The target was Large polyvalent protein-associated domain-containing protein, from unclassified Blautia.

Target sequence: MSKFTVMYKSTNSMYLNVEADSLEEAKETAENTDGGEFINAGSGDWEYDYTEDENGNVIDTGNNDFLREQLKELQADLLDMSDKELVECRSLLLERINWCMTAILES

Starting minibinder sequence: SNRKLIEKKKKEGLEILKEAGITGEVTEFKEYKKIVLDALELAIENIEDFPAILAGAMKKLAKYDPDAEKYLFN

All structures and binding outcomes described here came from computation, and none was measured in an experiment.

## Design 1: Y71F

Binder Y71, in helix 4, lay against target L94 and N98. Mutating it to phenylalanine had a neutral influence on predicted binding. F71 touched the same residues, which suggested that the tyrosine hydroxyl added little in this pose. The starting sequence remained the best design so far.

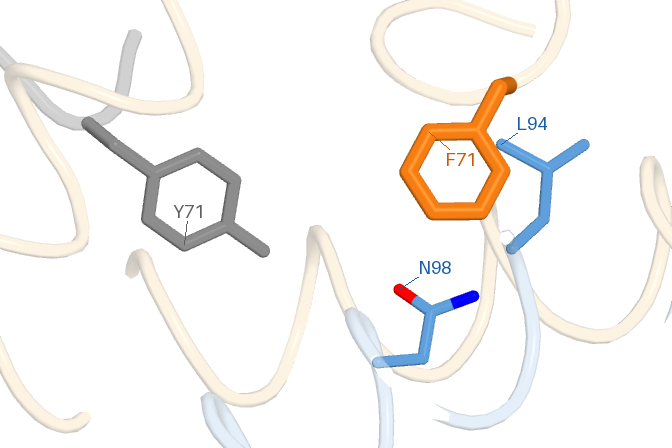
Y71F near target L94 and N98, with the old binder overlaid on the new pose, the old side chain in gray, the new one in orange and target residues in blue. Here and below, any dashes link polar atoms that lie close in one sampled model; the discussion ignores those that don't recur across predictions.

## Design 2: K33S

Binder K33, in helix 2, hydrogen-bonded to the backbone of target L78 and M81 and rested against L78 and L86. After K33S, the binder showed a loss in predicted affinity relative to the best design so far. It could not be placed reliably on the target, so its new contacts were unknown. Serine was probably too short to reach the backbone oxygens or to replace the packing of lysine's long carbon chain.

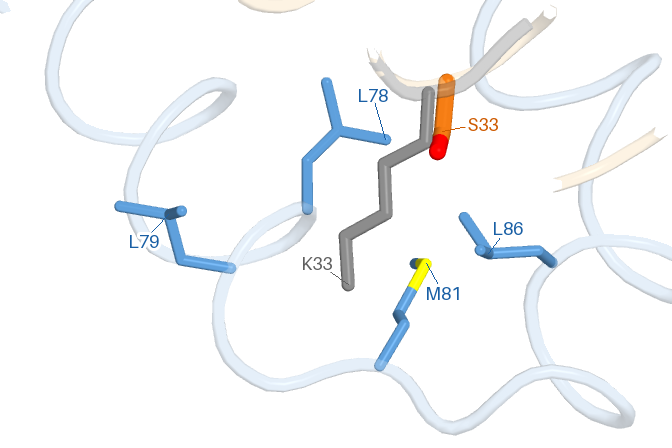
K33S with target L78, L79, M81 and L86.

## Design 3: I44H

Further along helix 2, binder I44 contacted target L71, K72 and Q75. The I44H variant was predicted to lose affinity and was set aside. No dependable model of the complex emerged. A flat, polar imidazole may have been a poor substitute for isoleucine against a leucine and the carbon stretches of lysine and glutamine.

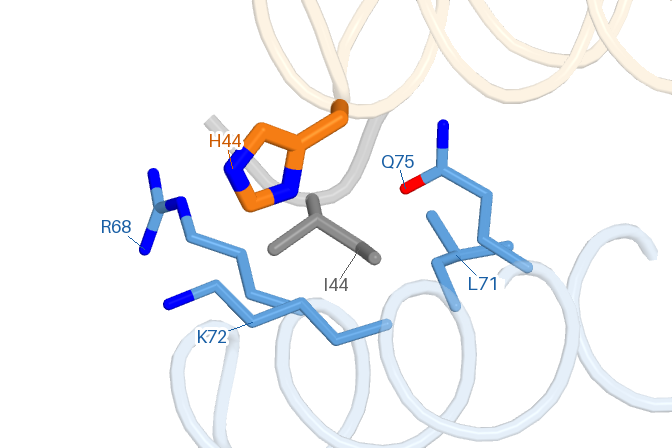
I44H beside target R68, L71, K72 and Q75.

## Design 4: D65W

Binder D65, in the loop before helix 4, formed a salt bridge with target R90. When D65W was tried, the best design so far remained the better binder in the prediction. The variant's position on the target was uncertain. Tryptophan is bulky and uncharged, so loss of the charge pairing with the arginine was a likely cause.

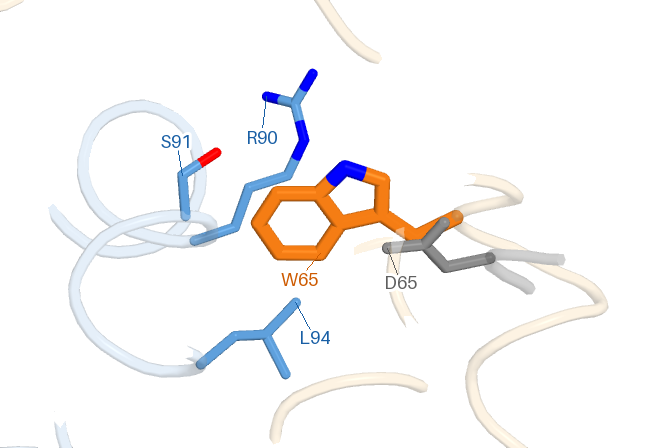
D65W near target R90, S91 and L94.

## Design 5: I44V

I44V removed one carbon from the binder side chain that met target L71, K72 and Q75. The mutation was predicted to disfavor binding. There was no trustworthy pose from which to read contacts. Since valine kept the branched, nonpolar character of isoleucine, the result suggested that reach mattered here as well as hydrophobicity.

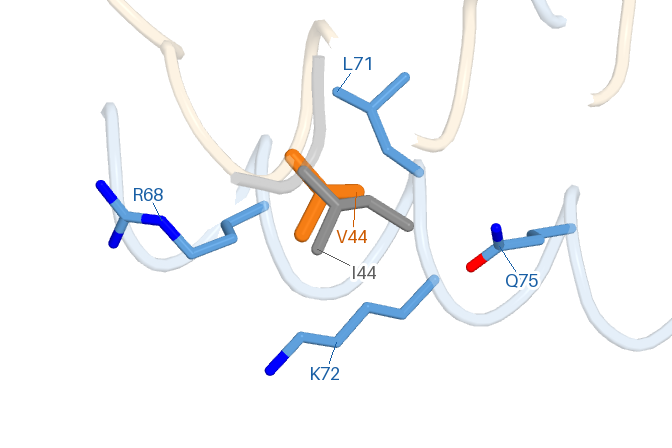
I44V with target R68, L71, K72 and Q75.

## Design 6: P51L

Binder P51, early in helix 3, touched target I104. After P51L, the binder showed a large gain in predicted affinity, and this became the best design so far.

L51 lay against target M101, and the whole pose shifted. Binder E41 gained a hydrogen bond to target Q75, and binder Y71 and F73 gained backbone hydrogen bonds to target N98, while binder L40 lost touch with target L71. Leucine offers more nonpolar reach than proline and suits a flexible methionine neighbor. The benefit probably came from the reseating of the binder as well as from that local contact.

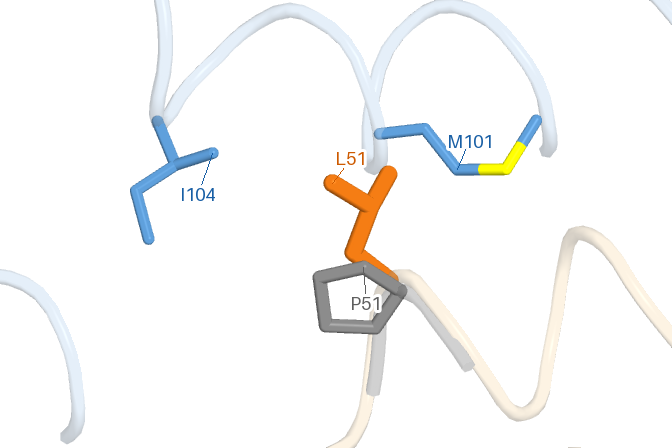
P51L near target M101 and I104.

## Design 7: F73M

With P51L carried forward, binder F73 in the C-terminal loop touched target M101 and L105 and made a backbone hydrogen bond to N98. The F73M variant kept about the same predicted affinity and was not adopted. M73 made no consistent contact with the target. That this cost so little suggested the phenylalanine had not been an important anchor.

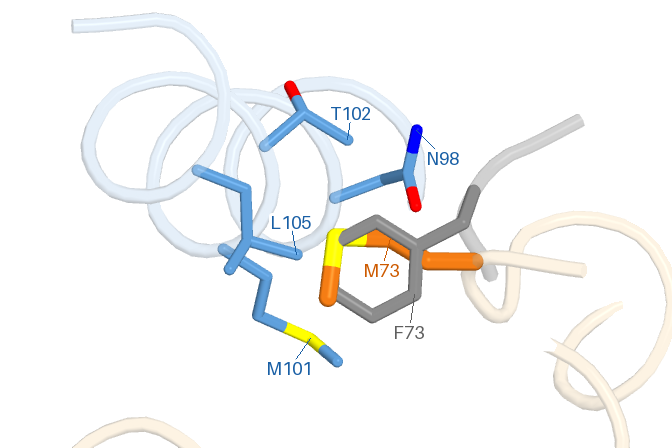
F73M with target N98, M101, T102 and L105.

## Design 8: Y71R

In the shifted pose, binder Y71 lay against target L94, E95 and N98, with a backbone hydrogen bond to N98. With Y71R in place, the best design so far was roughly matched in predicted binding, and tyrosine was retained.

R71 kept the backbone bond, touched target S91 and L94, and added a hydrogen bond to S91 and a salt bridge with E95. Binder L51 also reached target L105. The new polar interactions may only have repaid the cost of taking a flexible, charged side chain out of water.

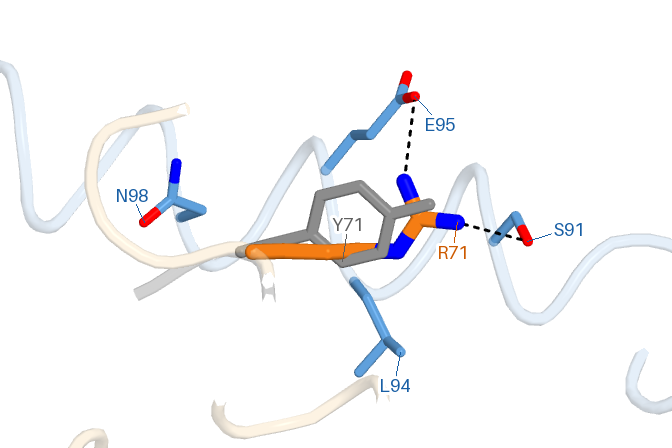
Y71R among target S91, L94, E95 and N98.

## Design 9: L72F

Binder L72, in the C-terminal loop, rested on target M101. L72F had an essentially neutral influence on computed binding and was not carried forward. F72 still touched M101 and gained a backbone hydrogen bond to target N98. However, binder F73 lost its own bond to N98 and binder M58 lost contact with target L94, so the gains and losses plausibly canceled.

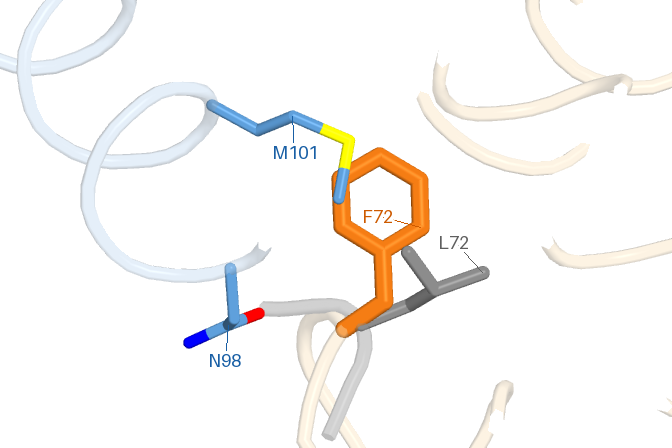
L72F beside target N98 and M101.

## Design 10: F73P

F73P replaced the binder loop residue that contacted target M101 and L105 and made a backbone hydrogen bond to N98. After this mutation, the binder showed a gain in predicted affinity. The best design so far now carried P51L and F73P.

P73 still lay against target M101 and L105, without the hydrogen bond. Binder V36 gained contact with target L93, and binder Y71 traded its packing against target N98 for S91. A salt bridge between binder D67 and target R90 disappeared. Proline restricts backbone motion and may have steadied the tail in a useful shape, though the contacts alone did not settle the reason.

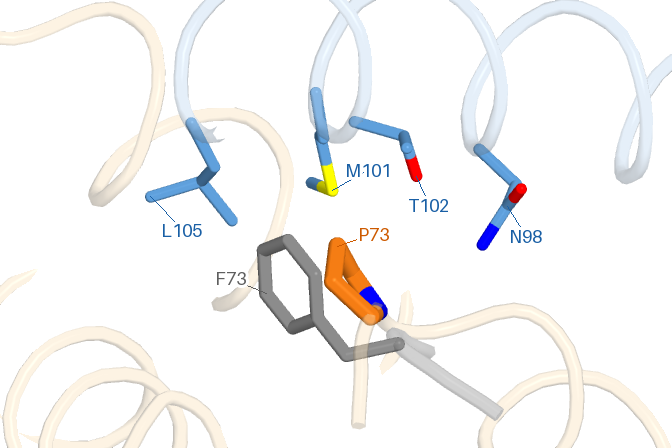
F73P with target N98, M101, T102 and L105.

## Design 11: A68G

Binder A68, in helix 4, sat against target L94. The A68G variant lost predicted affinity relative to the best design so far. G68 only grazed L94, and binder L72 came away from target M101. Removing the methyl group probably left a small gap, and glycine may also have loosened the helix leading into the tail.

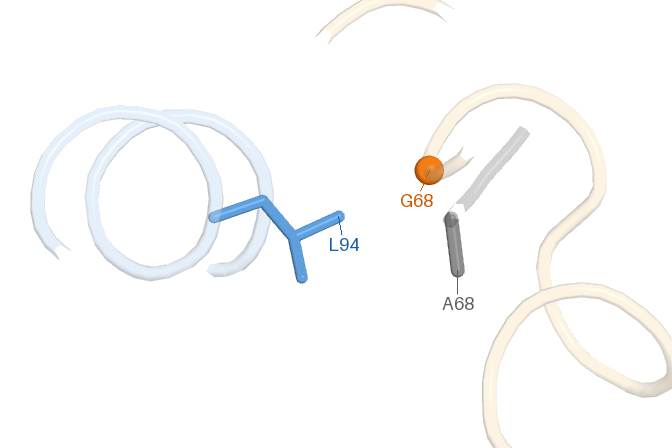
A68G next to target L94.

## Design 12: A68L

A68L put a larger side chain where the binder's alanine met target L94. With this mutation, the best design so far was still expected to be the better binder. L68 maintained the contact, but binder V36, Y71 and L72 lost their contacts with target L93, S91 and M101, respectively. Leucine may have propped the surfaces apart. Taken with the glycine result, this pointed to a space suited to about a methyl group.

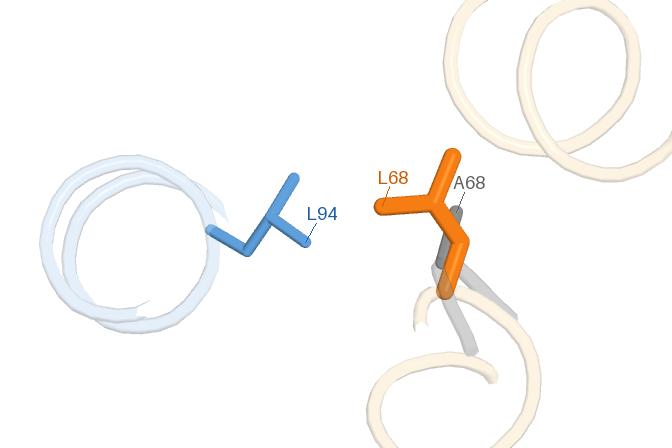
A68L next to target L94.

## Design 13: I47P

Binder I47, in the loop between helices 2 and 3, touched target N64, L67 and R68. I47P was predicted to disfavor binding strongly.

P47 reached only N64. Binder E41 lost its hydrogen bond to target Q75, and binder F50 and L54 lost contact with target C100 and I97, respectively. New contacts from binder V36 to target I97 and binder L40 to target L71 did not compensate, nor did the restored salt bridge from binder D67 to target R90. Proline probably both covered less surface and distorted the turn that positioned the neighboring helices.

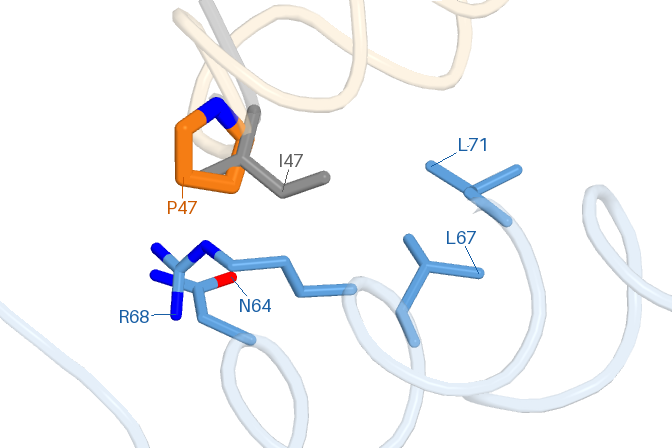
I47P with target N64, L67, R68 and L71.

## Design 14: Y32F

Binder Y32, in helix 2, lay against target R90. After Y32F, the binder showed a loss in modelled affinity relative to the best design so far. F32 still touched R90, while binder V36 lost contact with target L93. The hydroxyl may have helped seat the ring beside the charged arginine, but no hydrogen bond to the target had been seen, so the explanation remained tentative.

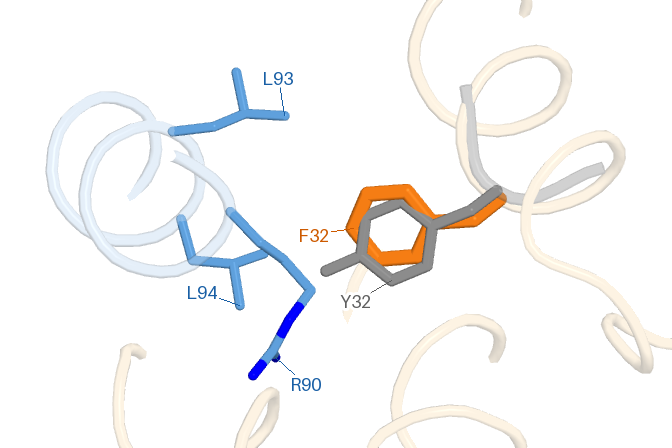
Y32F near target R90, L93 and L94.

## Design 15: D65S

In the best design so far, binder D65 both leaned on target R90 and formed a salt bridge with it. The D65S variant was predicted to lose a great deal of affinity. S65 had no lasting contact with the target. Binder F50, L72 and P73 also parted from target C100, M101 and L105, respectively, although binder L51 gained contact with L105. The spread of these changes suggested that the salt bridge helped hold the wider interface in register.

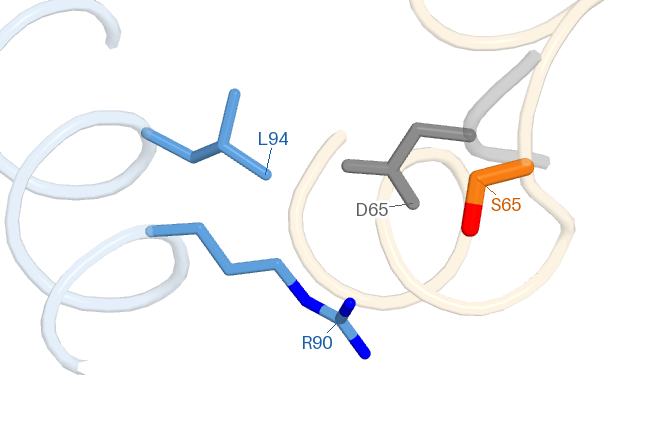
D65S beside target R90 and L94.

## Design 16: I44Y

Binder I44 now rested against target L71 and K72. When I44Y was introduced, the best design so far remained the stronger predicted binder. Y44 touched target R68 and K72 but no longer L71, and binder Y32 and V36 lost their contacts with target R90 and L93, respectively. Together with the histidine and valine results, this suggested that the site preferred an aliphatic side chain of isoleucine's size to a ring or a shorter chain.

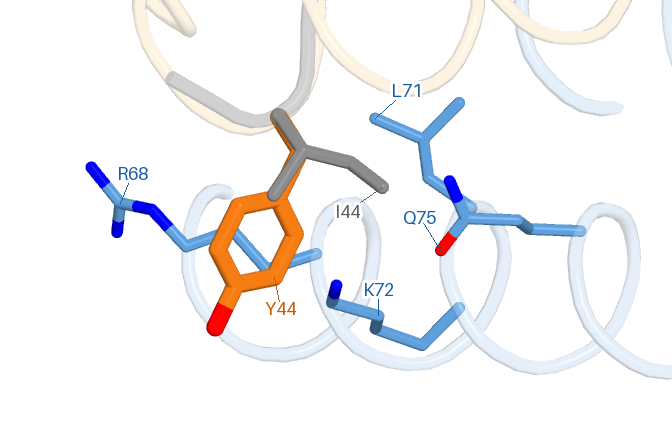
I44Y among target R68, L71, K72 and Q75.

## Design 17: D65Y

D65Y placed an aromatic ring at the binder loop position whose aspartate paired with target R90. The mutation heavily disfavored binding in the prediction. Y65 still lay against R90 but could not form the salt bridge, and binder Y71 lost contact with target S91. Tryptophan, serine and tyrosine differed widely in size yet all fared worse, so the negative charge was probably what mattered.

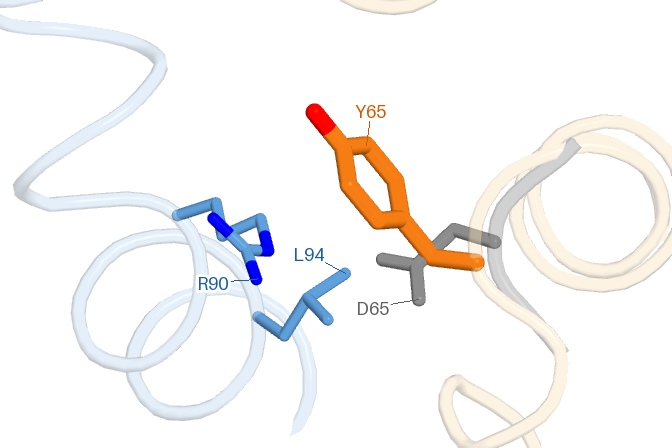
D65Y beside target R90 and L94.

## Design 18: F29I

Binder F29, near the start of helix 2, contacted target L86 and V87. After F29I, the binder showed a gain in predicted affinity over the best design so far, and the mutation was kept. I29 held those contacts and also touched target D83, while binder L54 lost contact with target M101. The compact, branched side chain may have fitted this end of the target helix more closely than a flat ring did.

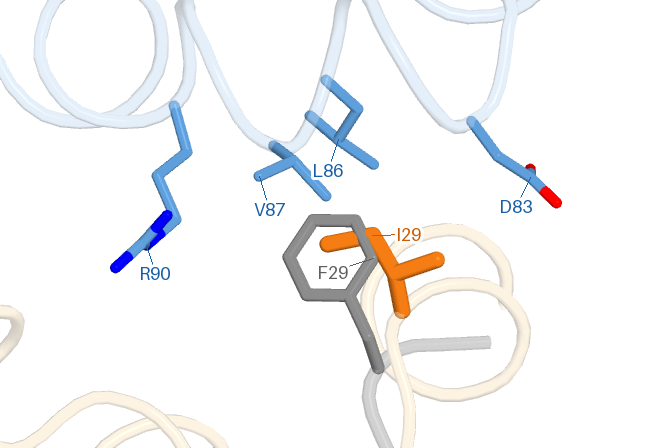
F29I with target D83, L86, V87 and R90.

## The best design overall

Design 18, combining F29I, P51L and F73P, was the best overall. Its predicted binding was far better than that of the starting sequence, and its interface was modelled with confidence.

Final sequence: SNRKLIEKKKKEGLEILKEAGITGEVTEIKEYKKIVLDALELAIENIEDFLAILAGAMKKLAKYDPDAEKYLPN

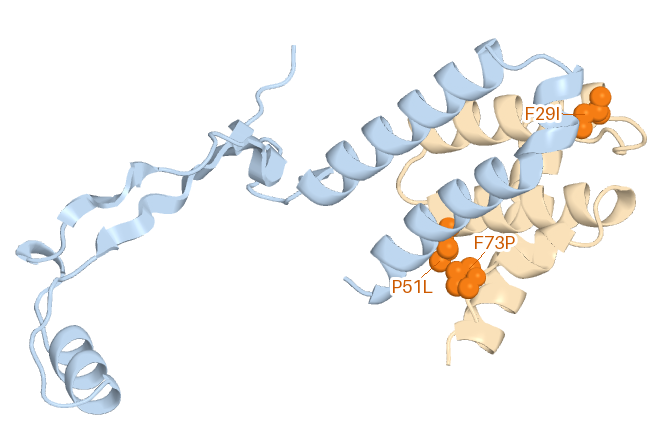
The whole final complex, with the target in pale blue, the binder in pale orange and the side chains changed by F29I, P51L and F73P as orange spheres.

## What this target wanted from a binder

The predictions favored a mostly nonpolar face fitted closely to the target's helices. Branched aliphatic side chains did best at binder I29 against target L86 and V87, binder I44 against target L71 and K72, binder I47 against target N64, L67 and R68, and binder L51 against target M101. Binder V36, L37, L40, F50, L54 and M58 filled out this face, but were never mutated.

Among the polar contacts, the predictions favored a negative charge at binder position 65 for target R90, tyrosine at binder position 32 beside the same arginine, and a long hydrogen-bond donor at binder position 33 for the backbone of target L78 and M81. The final model also paired binder K30 with target D83 and binder E41 with target Q75, though neither pairing was tested directly. Toward the binder's C terminus, alanine suited position 68 and proline suited position 73, while positions 71 and 72 tolerated the substitutions tried.

The binder changes to avoid were removing the charge of D65, shortening K33, dropping the hydroxyl of Y32, putting a ring or a shorter chain at I44, resizing A68 and placing proline at I47. An added hydrogen bond or salt bridge was not by itself enough to raise predicted affinity.